# Side-chain swaps in a nanobody against kinesin light chain

The target is kinesin light chain from an unclassified Pseudogymnoascus.

Target sequence: MANLAATWSQQGRYNKAEQLELQVLDLQKSVLGEKHPDTILAMANLAATYFVQQRYNEAEKLGVDVLSLYQEVLGDKHPDTISAREILMATYKKLGRYDEAKKLESQS

Starting nanobody, numbered sequentially along the chain: QVQLQESGGGLVQAGDSLRLSCAASGRISSRFNMGWFRQAPGKEREFVAGINGRSGTTHYADFVKGRFTISRDNVKNTVYLQMNSLKPEDTAVYYCAASWFNRYIDDEAAYYYWGQGTQVTVSS

Modelled complex:
């Protein structure tokens, strides 16, 4: 099924999404500030795009910040904080960092 | 430990219907995006249908052409795939999958919880 043409088409879609998400994030940081929930969501969207590209180290770096910011701004029980924790857990599992994923699971 | 369990597969004739079920447990809540994927022998796994956990919006692969319907029972924490007008080319192992991402509902790479699969065989 996957051939070079299909793979390049999908990679092109991810690259366009990343470029737009970086621009949105930069704009939202300047307009709304780094701690605004919409700015944090833009970070989470970029992390998702890294994740589907199997760029798990880049997804992890953003995911740590997203979780920390949502915990500070919205609290541990907010659905967006729970979502950020789940995504970071999945990212740790993809990286083989199972102890870190288990630690996050126990905190929820 | 398995957190997604598919059931409802089996052997049917072309034109028949089947309903697949996927029971979610543990950390997989109703807010997760849920997807159905399938893998025929010698082929790569492909997206069939998905439902957004937050909005309830559904998405279908083009080959479905209105024959399949995804739905969710939030009380039972179970997702269904109603498959009508089955064809021999629908023969595959069907997998349930879950993700919390806001996007990429039709992208296998976005899913990080997977069931073990249930076989659907459609004879001509």
């Amino acid at each position: 099924m996957a051939n070079l043409a299909a793979t390049w088409s999908q990679q092109g879609r991810y690259n366009k999404a990343e470029q737009l998400e970086l621009q949105v994030l930069d704009l939202q940081k300047s307009v709304l500030g780094e701690k605004h929930p919409d700015t944090i969501l833009a970070m989470a969207n970029l992390a998702a795009t890294y994740f589907v590209q199997q760029r798990y180290n880049e997804a992890e770096k953003l995911g740590v910040d997203v979780l920390s910011l949502y915990q500070e701004v919205l609290g541990d029980k907010h659905p967006d904080t729970i979502s950020a924790r789940e995504i970071l857990m999945a990212t740790y599992k993809k990286l083989g960092r199972y102890d870190e994923a288990k630690k996050l699971e126990s905190q929820s | 430990q398995v957190q997604l369990q598919e059931s409802g597969g089996g052997l049917v004739q072309a034109g028949d219907s089947l309903r697949l079920s996927c029971a979610a447990s543990g950390r997989i809540s109703s807010r997760f995006n849920m997807g159905w994927f399938r893998q025929a022998p010698g082929k790569e796994r492909e997206f069939v249908a998905g439902i957004n956990g937050r909005s309830g919006t559904t998405h279908y692969a083009d080959f479905v052409k209105g024959r399949f319907t995804i739905s969710r029972d939030n009380v039972k924490n179970t997702v269904y795939l109603q498959m009508n007008s089955l064809k021999p080319e629908d023969t595959a192992v069907y997998y349930c999958a879950a993700s919390w991402f806001n996007r990429y509902i039709d992208d296998e790479a976005a899913y990080y919880y997977w069931g073990q699969g249930t076989q659907v065989t459609v004879s001509s």

All structures here are modeled, and every effect on binding is an estimate that no experiment has tested.

## Design 1: N102S

Can the N102S variant out-bind the starting nanobody?

Prediction: No, it ties. In the binder's CDR3 loop, Asn102 has no lasting contact with the target, while the shorter serine hydrogen-bonds to target Asn45. That bond brings no clear benefit, so the starting nanobody remains the template, the best design so far on which each swap is made.

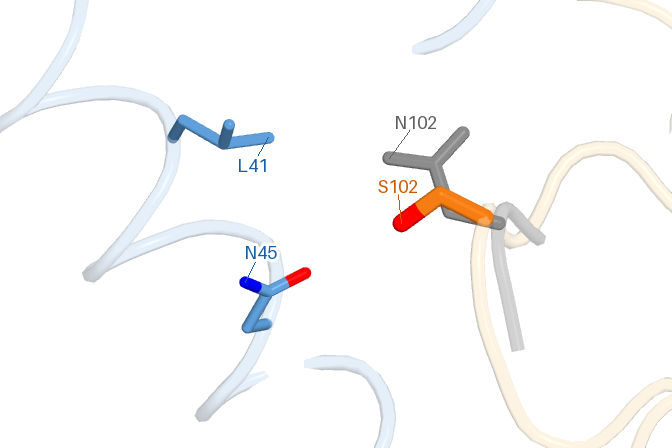
N102S near target Leu41 and Asn45, with the old side chain gray, the new one orange and target residues blue. These views use one predicted model apiece and draw its polar contacts as dashes; the text follows the consensus of the predictions, so the two can differ.

## Design 2: D107V

Does the D107V variant still hold onto the target as well as before?

Prediction: Yes, about as well. Asp107 in CDR3 hydrogen-bonds to target Gln10 and Tyr14. Valine instead rests against target Tyr14 and Val52, and binder Tyr104 picks up target Ala48. Nonpolar contact may offset the lost bonds. The template keeps aspartate.

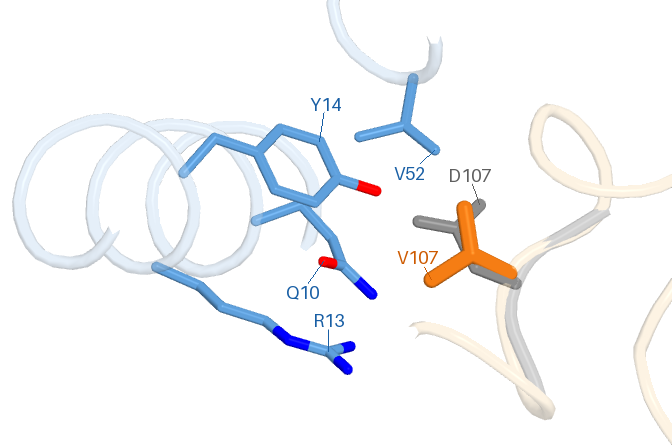
D107V with target Gln10, Tyr14 and Val52.

## Design 3: Y104N

Would Y104N disrupt binding to the target?

Prediction: Yes, binding weakens. Tyr104 in CDR3 lies against target Tyr14, Thr49 and Val52, all in helices, and hydrogen-bonds to Thr49. Asparagine touches target Arg13 and Tyr14, bonding to Arg13. The nanobody shifts, and its Trp100 and Phe101 lose some packing, suggesting that the ring anchors the loop. Tyrosine stays.

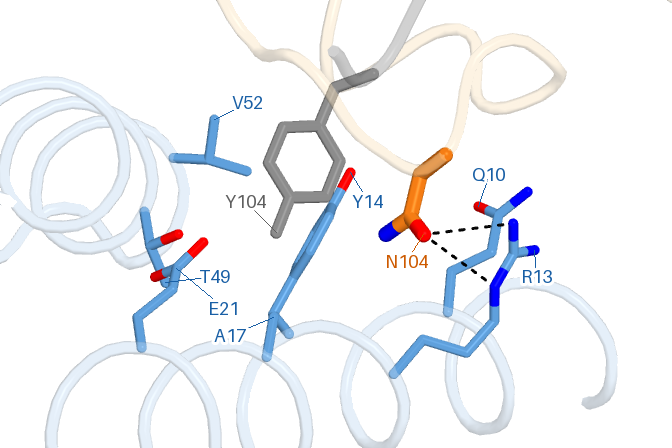
Y104N among target Arg13, Tyr14, Thr49 and Val52.

## Design 4: Y104L

Gain, loss or no change from Y104L?

Prediction: Loss. Leucine contacts target Arg13 and Tyr14 but gives up Thr49 and Val52. The binder moves again, and its Trp100, Phe101 and Ala109 shed contacts. Hydrophobicity alone apparently cannot replace a long aromatic side chain that also hydrogen-bonds, so the template keeps Tyr104.

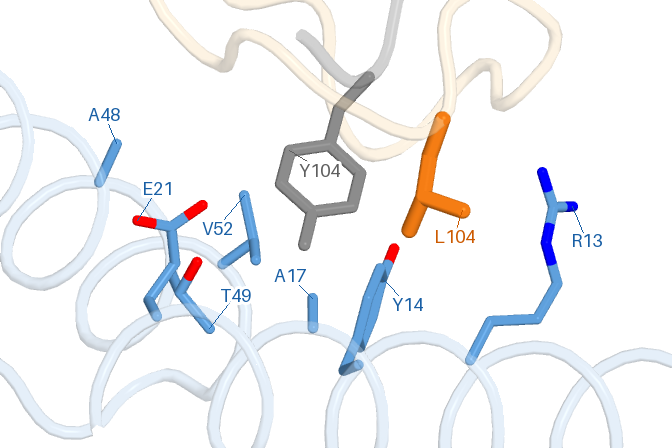
Y104L beside target Arg13, Tyr14, Thr49 and Val52.

## Design 5: A109N

Does the A109N variant bind the target less well than the template?

Prediction: No, it binds better. Ala109 in CDR3 touches target Val52. Asparagine preserves that contact and adds a hydrogen bond to the valine's backbone, the likely source of the gain. Even a hydrophobic residue offers polar partners through its main chain. A109N enters the template.

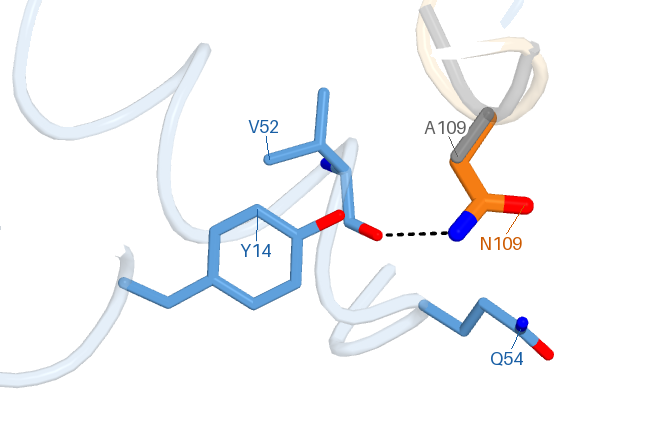
A109N with target Tyr14, Val52 and Gln54.

## Design 6: Y113H

Is the Y113H variant a poorer binder of the target than the template?

Prediction: No, an equivalent binder. Tyr113 in CDR3 hydrogen-bonds to target Glu86, which the shorter histidine only grazes. The bond seems to contribute little, and the template is unchanged.

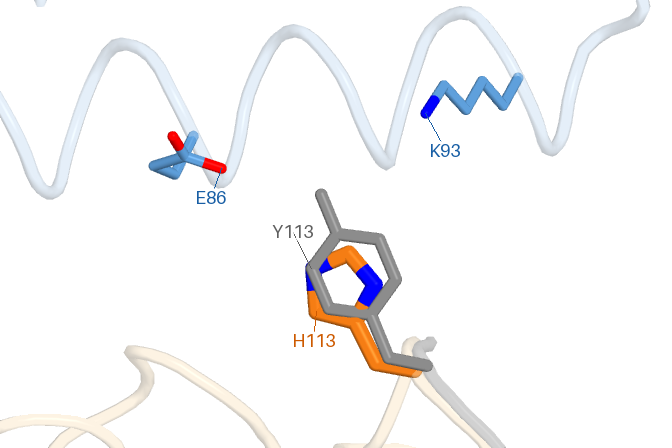
Y113H near target Glu86 and Lys93.

## Design 7: D107W

Can the D107W variant out-bind the template?

Prediction: No, it falls far short. Tryptophan presses against target Gln10, Arg13 and Tyr14 without aspartate's hydrogen bonds. The binder repositions, so that its Tyr104 loses target Thr49 and its Phe101 loses target Phe51. The bulky indole probably pushes the loop out of place. Asp107 stays.

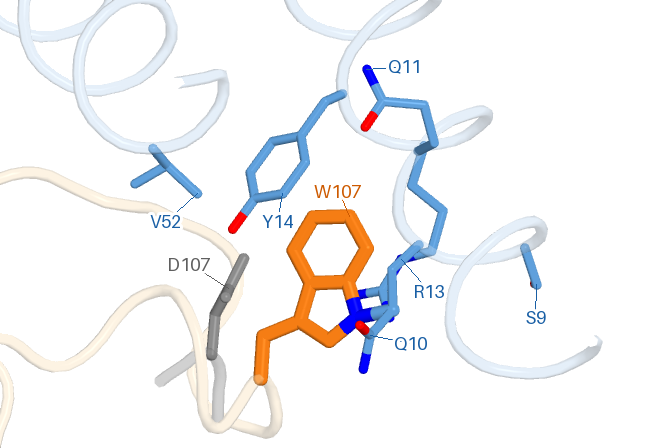
D107W among target Gln10, Arg13 and Tyr14.

## Design 8: N109I

Does the N109I variant still hold onto the target as well as before?

Prediction: No, it holds on less well. Isoleucine touches target Val52 and Gln54, but its hydrocarbon side chain cannot hydrogen-bond to the Val52 backbone. This supports that bond as the reason for asparagine's advantage. The template retains Asn109.

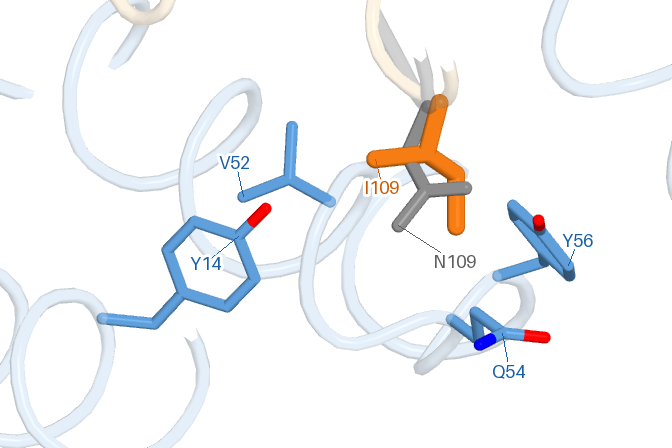
N109I beside target Val52 and Gln54.

## Design 9: D107H

Would D107H disrupt binding to the target?

Prediction: Yes, binding is impaired. Histidine leans on target Tyr14 and still hydrogen-bonds to it, but the bond to target Gln10 disappears. Even a small, polar ring seems to fit this spot poorly, and the swap is dropped.

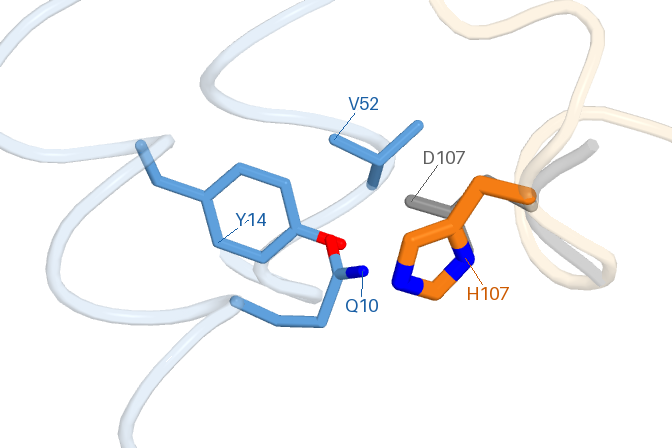
D107H with target Gln10, Tyr14 and Val52.

## Design 10: I105V

Gain, loss or no change from I105V?

Prediction: Gain. Neither isoleucine nor the slightly smaller valine makes lasting target contact from this CDR3 position, so direct contacts do not explain the result. Elsewhere, binder Arg103 now meets target Asn45 and binder Tyr112 meets target Phe51, perhaps because the loop settles differently. I105V joins A109N in the template.

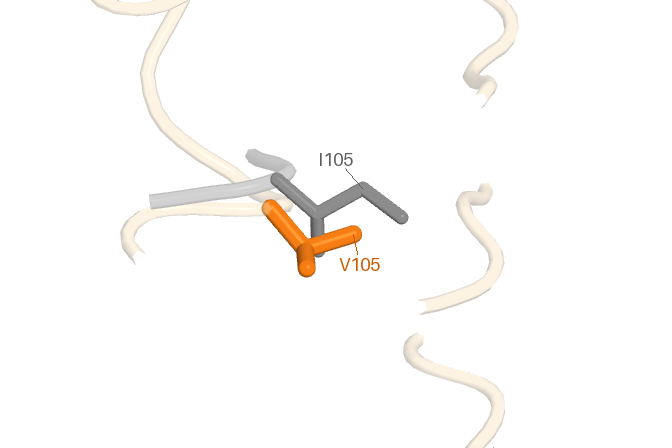
I105V, with no target residue close enough to be drawn.

## Design 11: W100A

Does the W100A variant bind the target less well than the template?

Prediction: No, it binds better. Trp100 in CDR3 covers target Ile82, Ser83, Glu86 and Ile87, whereas alanine reaches only Ser83 and Ile87. However, binder Arg27 and Phe32 in CDR1 gain packing against target Glu86, and binder Asp107 reaches target Val52, though binder Tyr112 leaves target Phe51. Removing the indole may let its neighbors approach this target helix. W100A is carried forward.

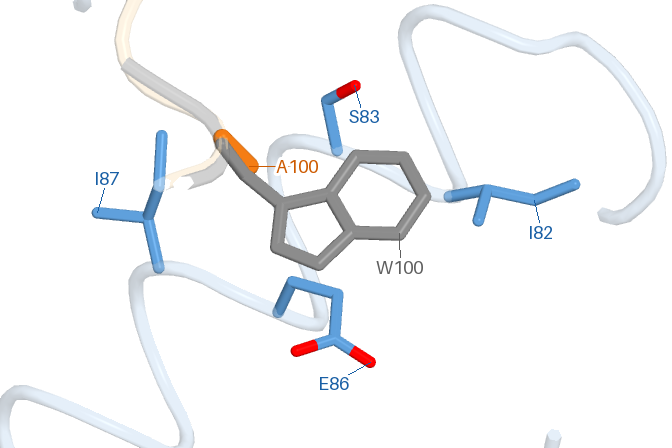
W100A against target Ile82, Ser83, Glu86 and Ile87.

## Design 12: Y112F

Is the Y112F variant a poorer binder of the target than the template?

Prediction: No, a comparable binder. Tyr112 in CDR3 rests on target Ala90. Phenylalanine, which lacks the hydroxyl, also touches target Phe51 and Ile87. The hydroxyl looks dispensable, but the wider contact yields no clear gain, so tyrosine stays.

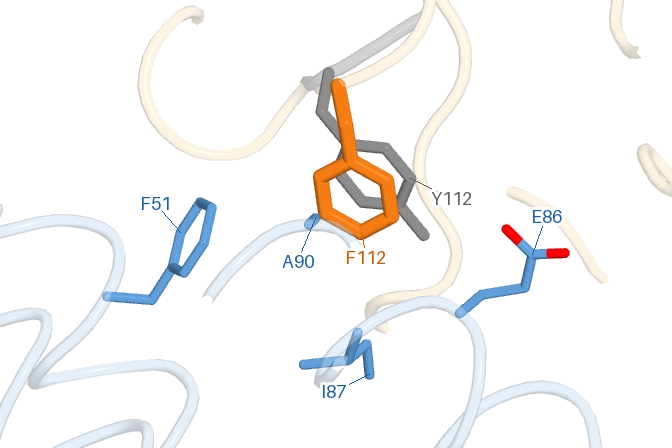
Y112F with target Phe51, Ile87 and Ala90.

## Design 13: F101T

Can the F101T variant out-bind the template?

Prediction: No, it falls short. Phe101 in CDR3 spans a hydrophobic patch formed by target Ala48, Phe51 and Ile87. Threonine misses Phe51, and binder Asp107 loses target Val52. The smaller, more polar side chain probably covers the patch poorly. The template keeps Phe101.

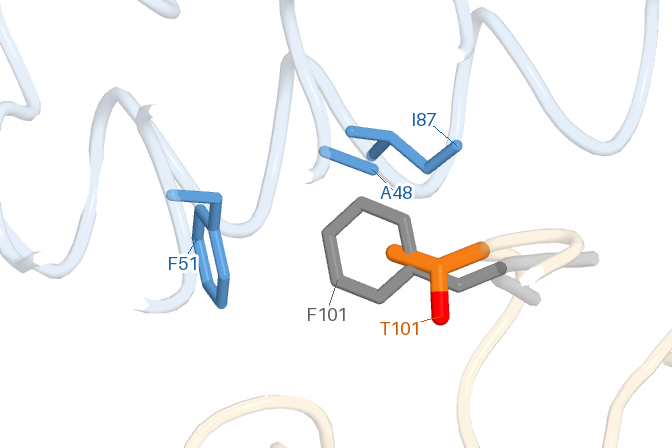
F101T among target Ala48, Phe51 and Ile87.

## Design 14: D107Y

Does the D107Y variant still hold onto the target as well as before?

Prediction: No, its hold is weaker. Tyrosine lies against target Arg13 and Tyr14 and hydrogen-bonds to Arg13. It gives up aspartate's bonds to target Gln10 and Tyr14 and its contact with Val52. Since valine is tolerated here without such bonds, ring bulk is the likelier problem. Asp107 remains.

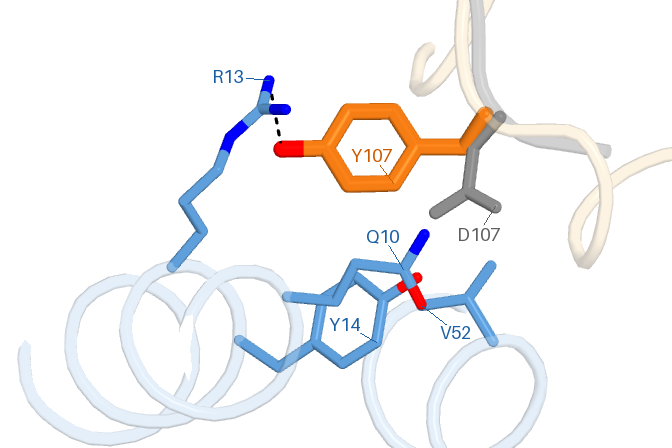
D107Y near target Gln10, Arg13, Tyr14 and Val52.

## Design 15: Y112W

Would Y112W disrupt binding to the target?

Prediction: No, binding looks undisturbed. Tryptophan keeps target Ala90 and adds Phe51 and Ile87, while binder Ala100 loses its own contact with Ile87. This position seems to accept aromatic rings of different sizes about equally. The template is unchanged.

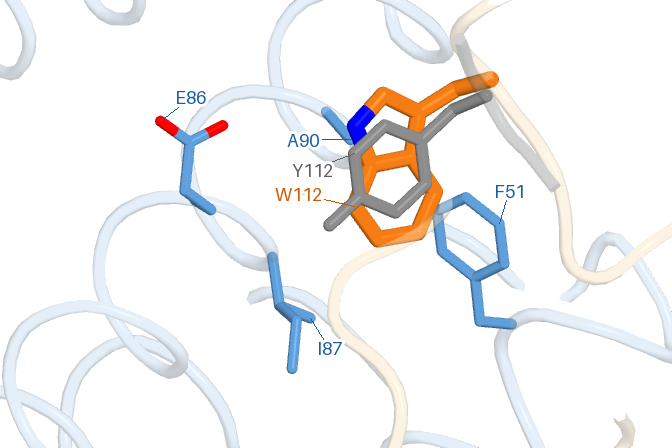
Y112W beside target Phe51, Ile87 and Ala90.

## Design 16: Y104W

Gain, loss or no change from Y104W?

Prediction: No appreciable change. Tryptophan preserves tyrosine's contacts with target Tyr14, Ala48, Thr49 and Val52, including the Thr49 hydrogen bond, and extends to Arg13 and Ala17. Unlike asparagine or leucine, it combines a broad ring with a hydrogen-bond donor, which may be what this site needs. The template stays with Tyr104.

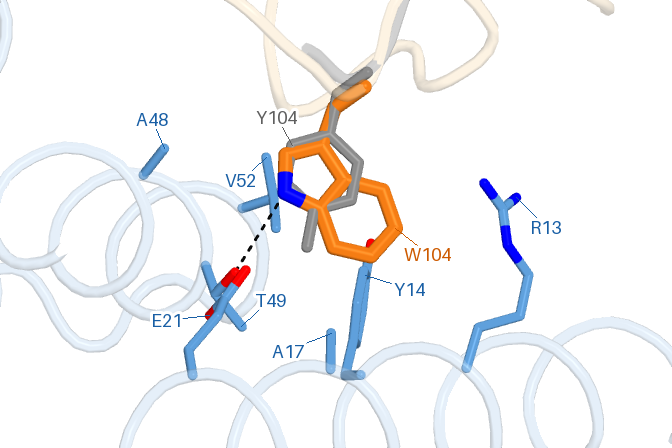
Y104W with target Arg13, Tyr14, Ala17, Ala48, Thr49 and Val52.

## Design 17: R103H

Does the R103H variant bind the target less well than the template?

Prediction: No, about as well. Arg103 in CDR3 forms a salt bridge with target Glu21 and touches Asn45. Histidine hydrogen-bonds to Asn45 instead, and binder Asp107 slips off target Val52. Either the new bond compensates or the salt bridge adds little. Arginine is retained.

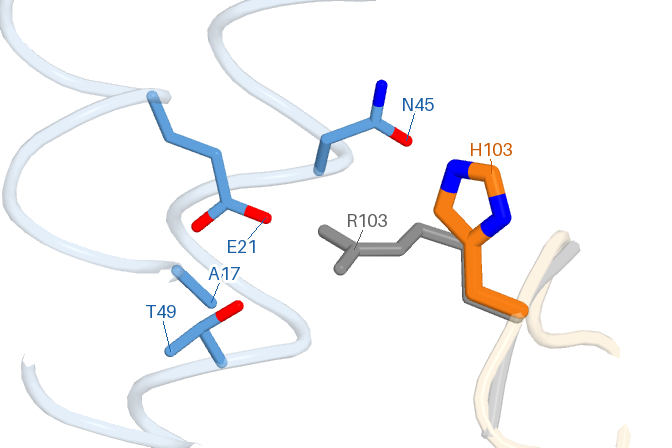
R103H near target Glu21 and Asn45.

## Design 18: Y113V

Is the Y113V variant a poorer binder of the target than the template?

Prediction: No, an equivalent binder. Valine loses tyrosine's hydrogen bond to target Glu86 and makes no lasting contact in its place. As with histidine, this suggests that the position carries little of the interface. Tyr113 stays.

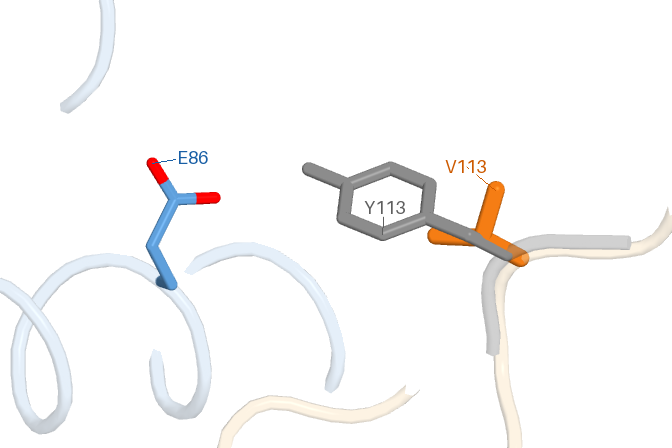
Y113V with target Glu86.

## What does this target want from a binder?

The best design combines A109N, I105V and W100A. It is predicted to bind far better than the starting nanobody, and its interface is modeled with confidence.

Final sequence: QVQLQESGGGLVQAGDSLRLSCAASGRISSRFNMGWFRQAPGKEREFVAGINGRSGTTHYADFVKGRFTISRDNVKNTVYLQMNSLKPEDTAVYYCAASAFNRYVDDENAYYYWGQGTQVTVSS

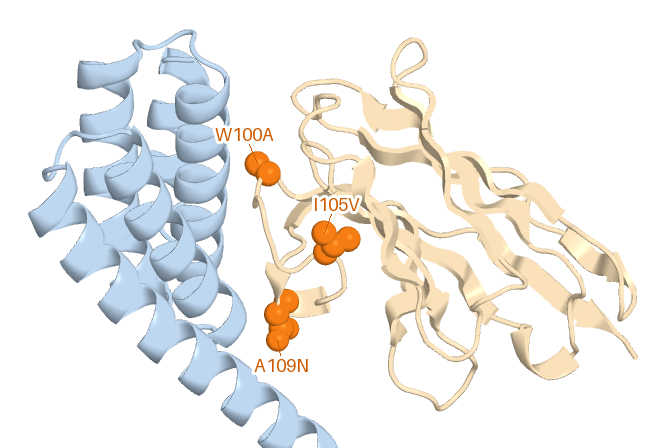
The final complex, with the target pale blue, the binder pale orange and the swapped side chains Ala100, Val105 and Asn109 as orange spheres.

The predictions favor a CDR3 anchored on the target's helices by aromatic side chains. Binder Phe101 covers target Ala48, Phe51 and Ile87, while tyrosine or tryptophan at binder position 104 spans target Tyr14 and Val52 and hydrogen-bonds to Thr49. Binder Asn109 adds a bond to the backbone of target Val52.

Around these anchors, the models prefer compact binder residues: alanine at 100, valine at 105, and aspartate at 107, where valine also serves. Binder positions 103, 112 and 113 tolerate the swaps tried. In CDR1, Arg27 and Arg31 form salt bridges with target Glu86 and Asp80, though no swap tests their worth.

The predictions argue against rings at binder position 107, especially tryptophan, against smaller nonaromatic residues at 101 or 104, and against giving up the hydrogen bond at 109.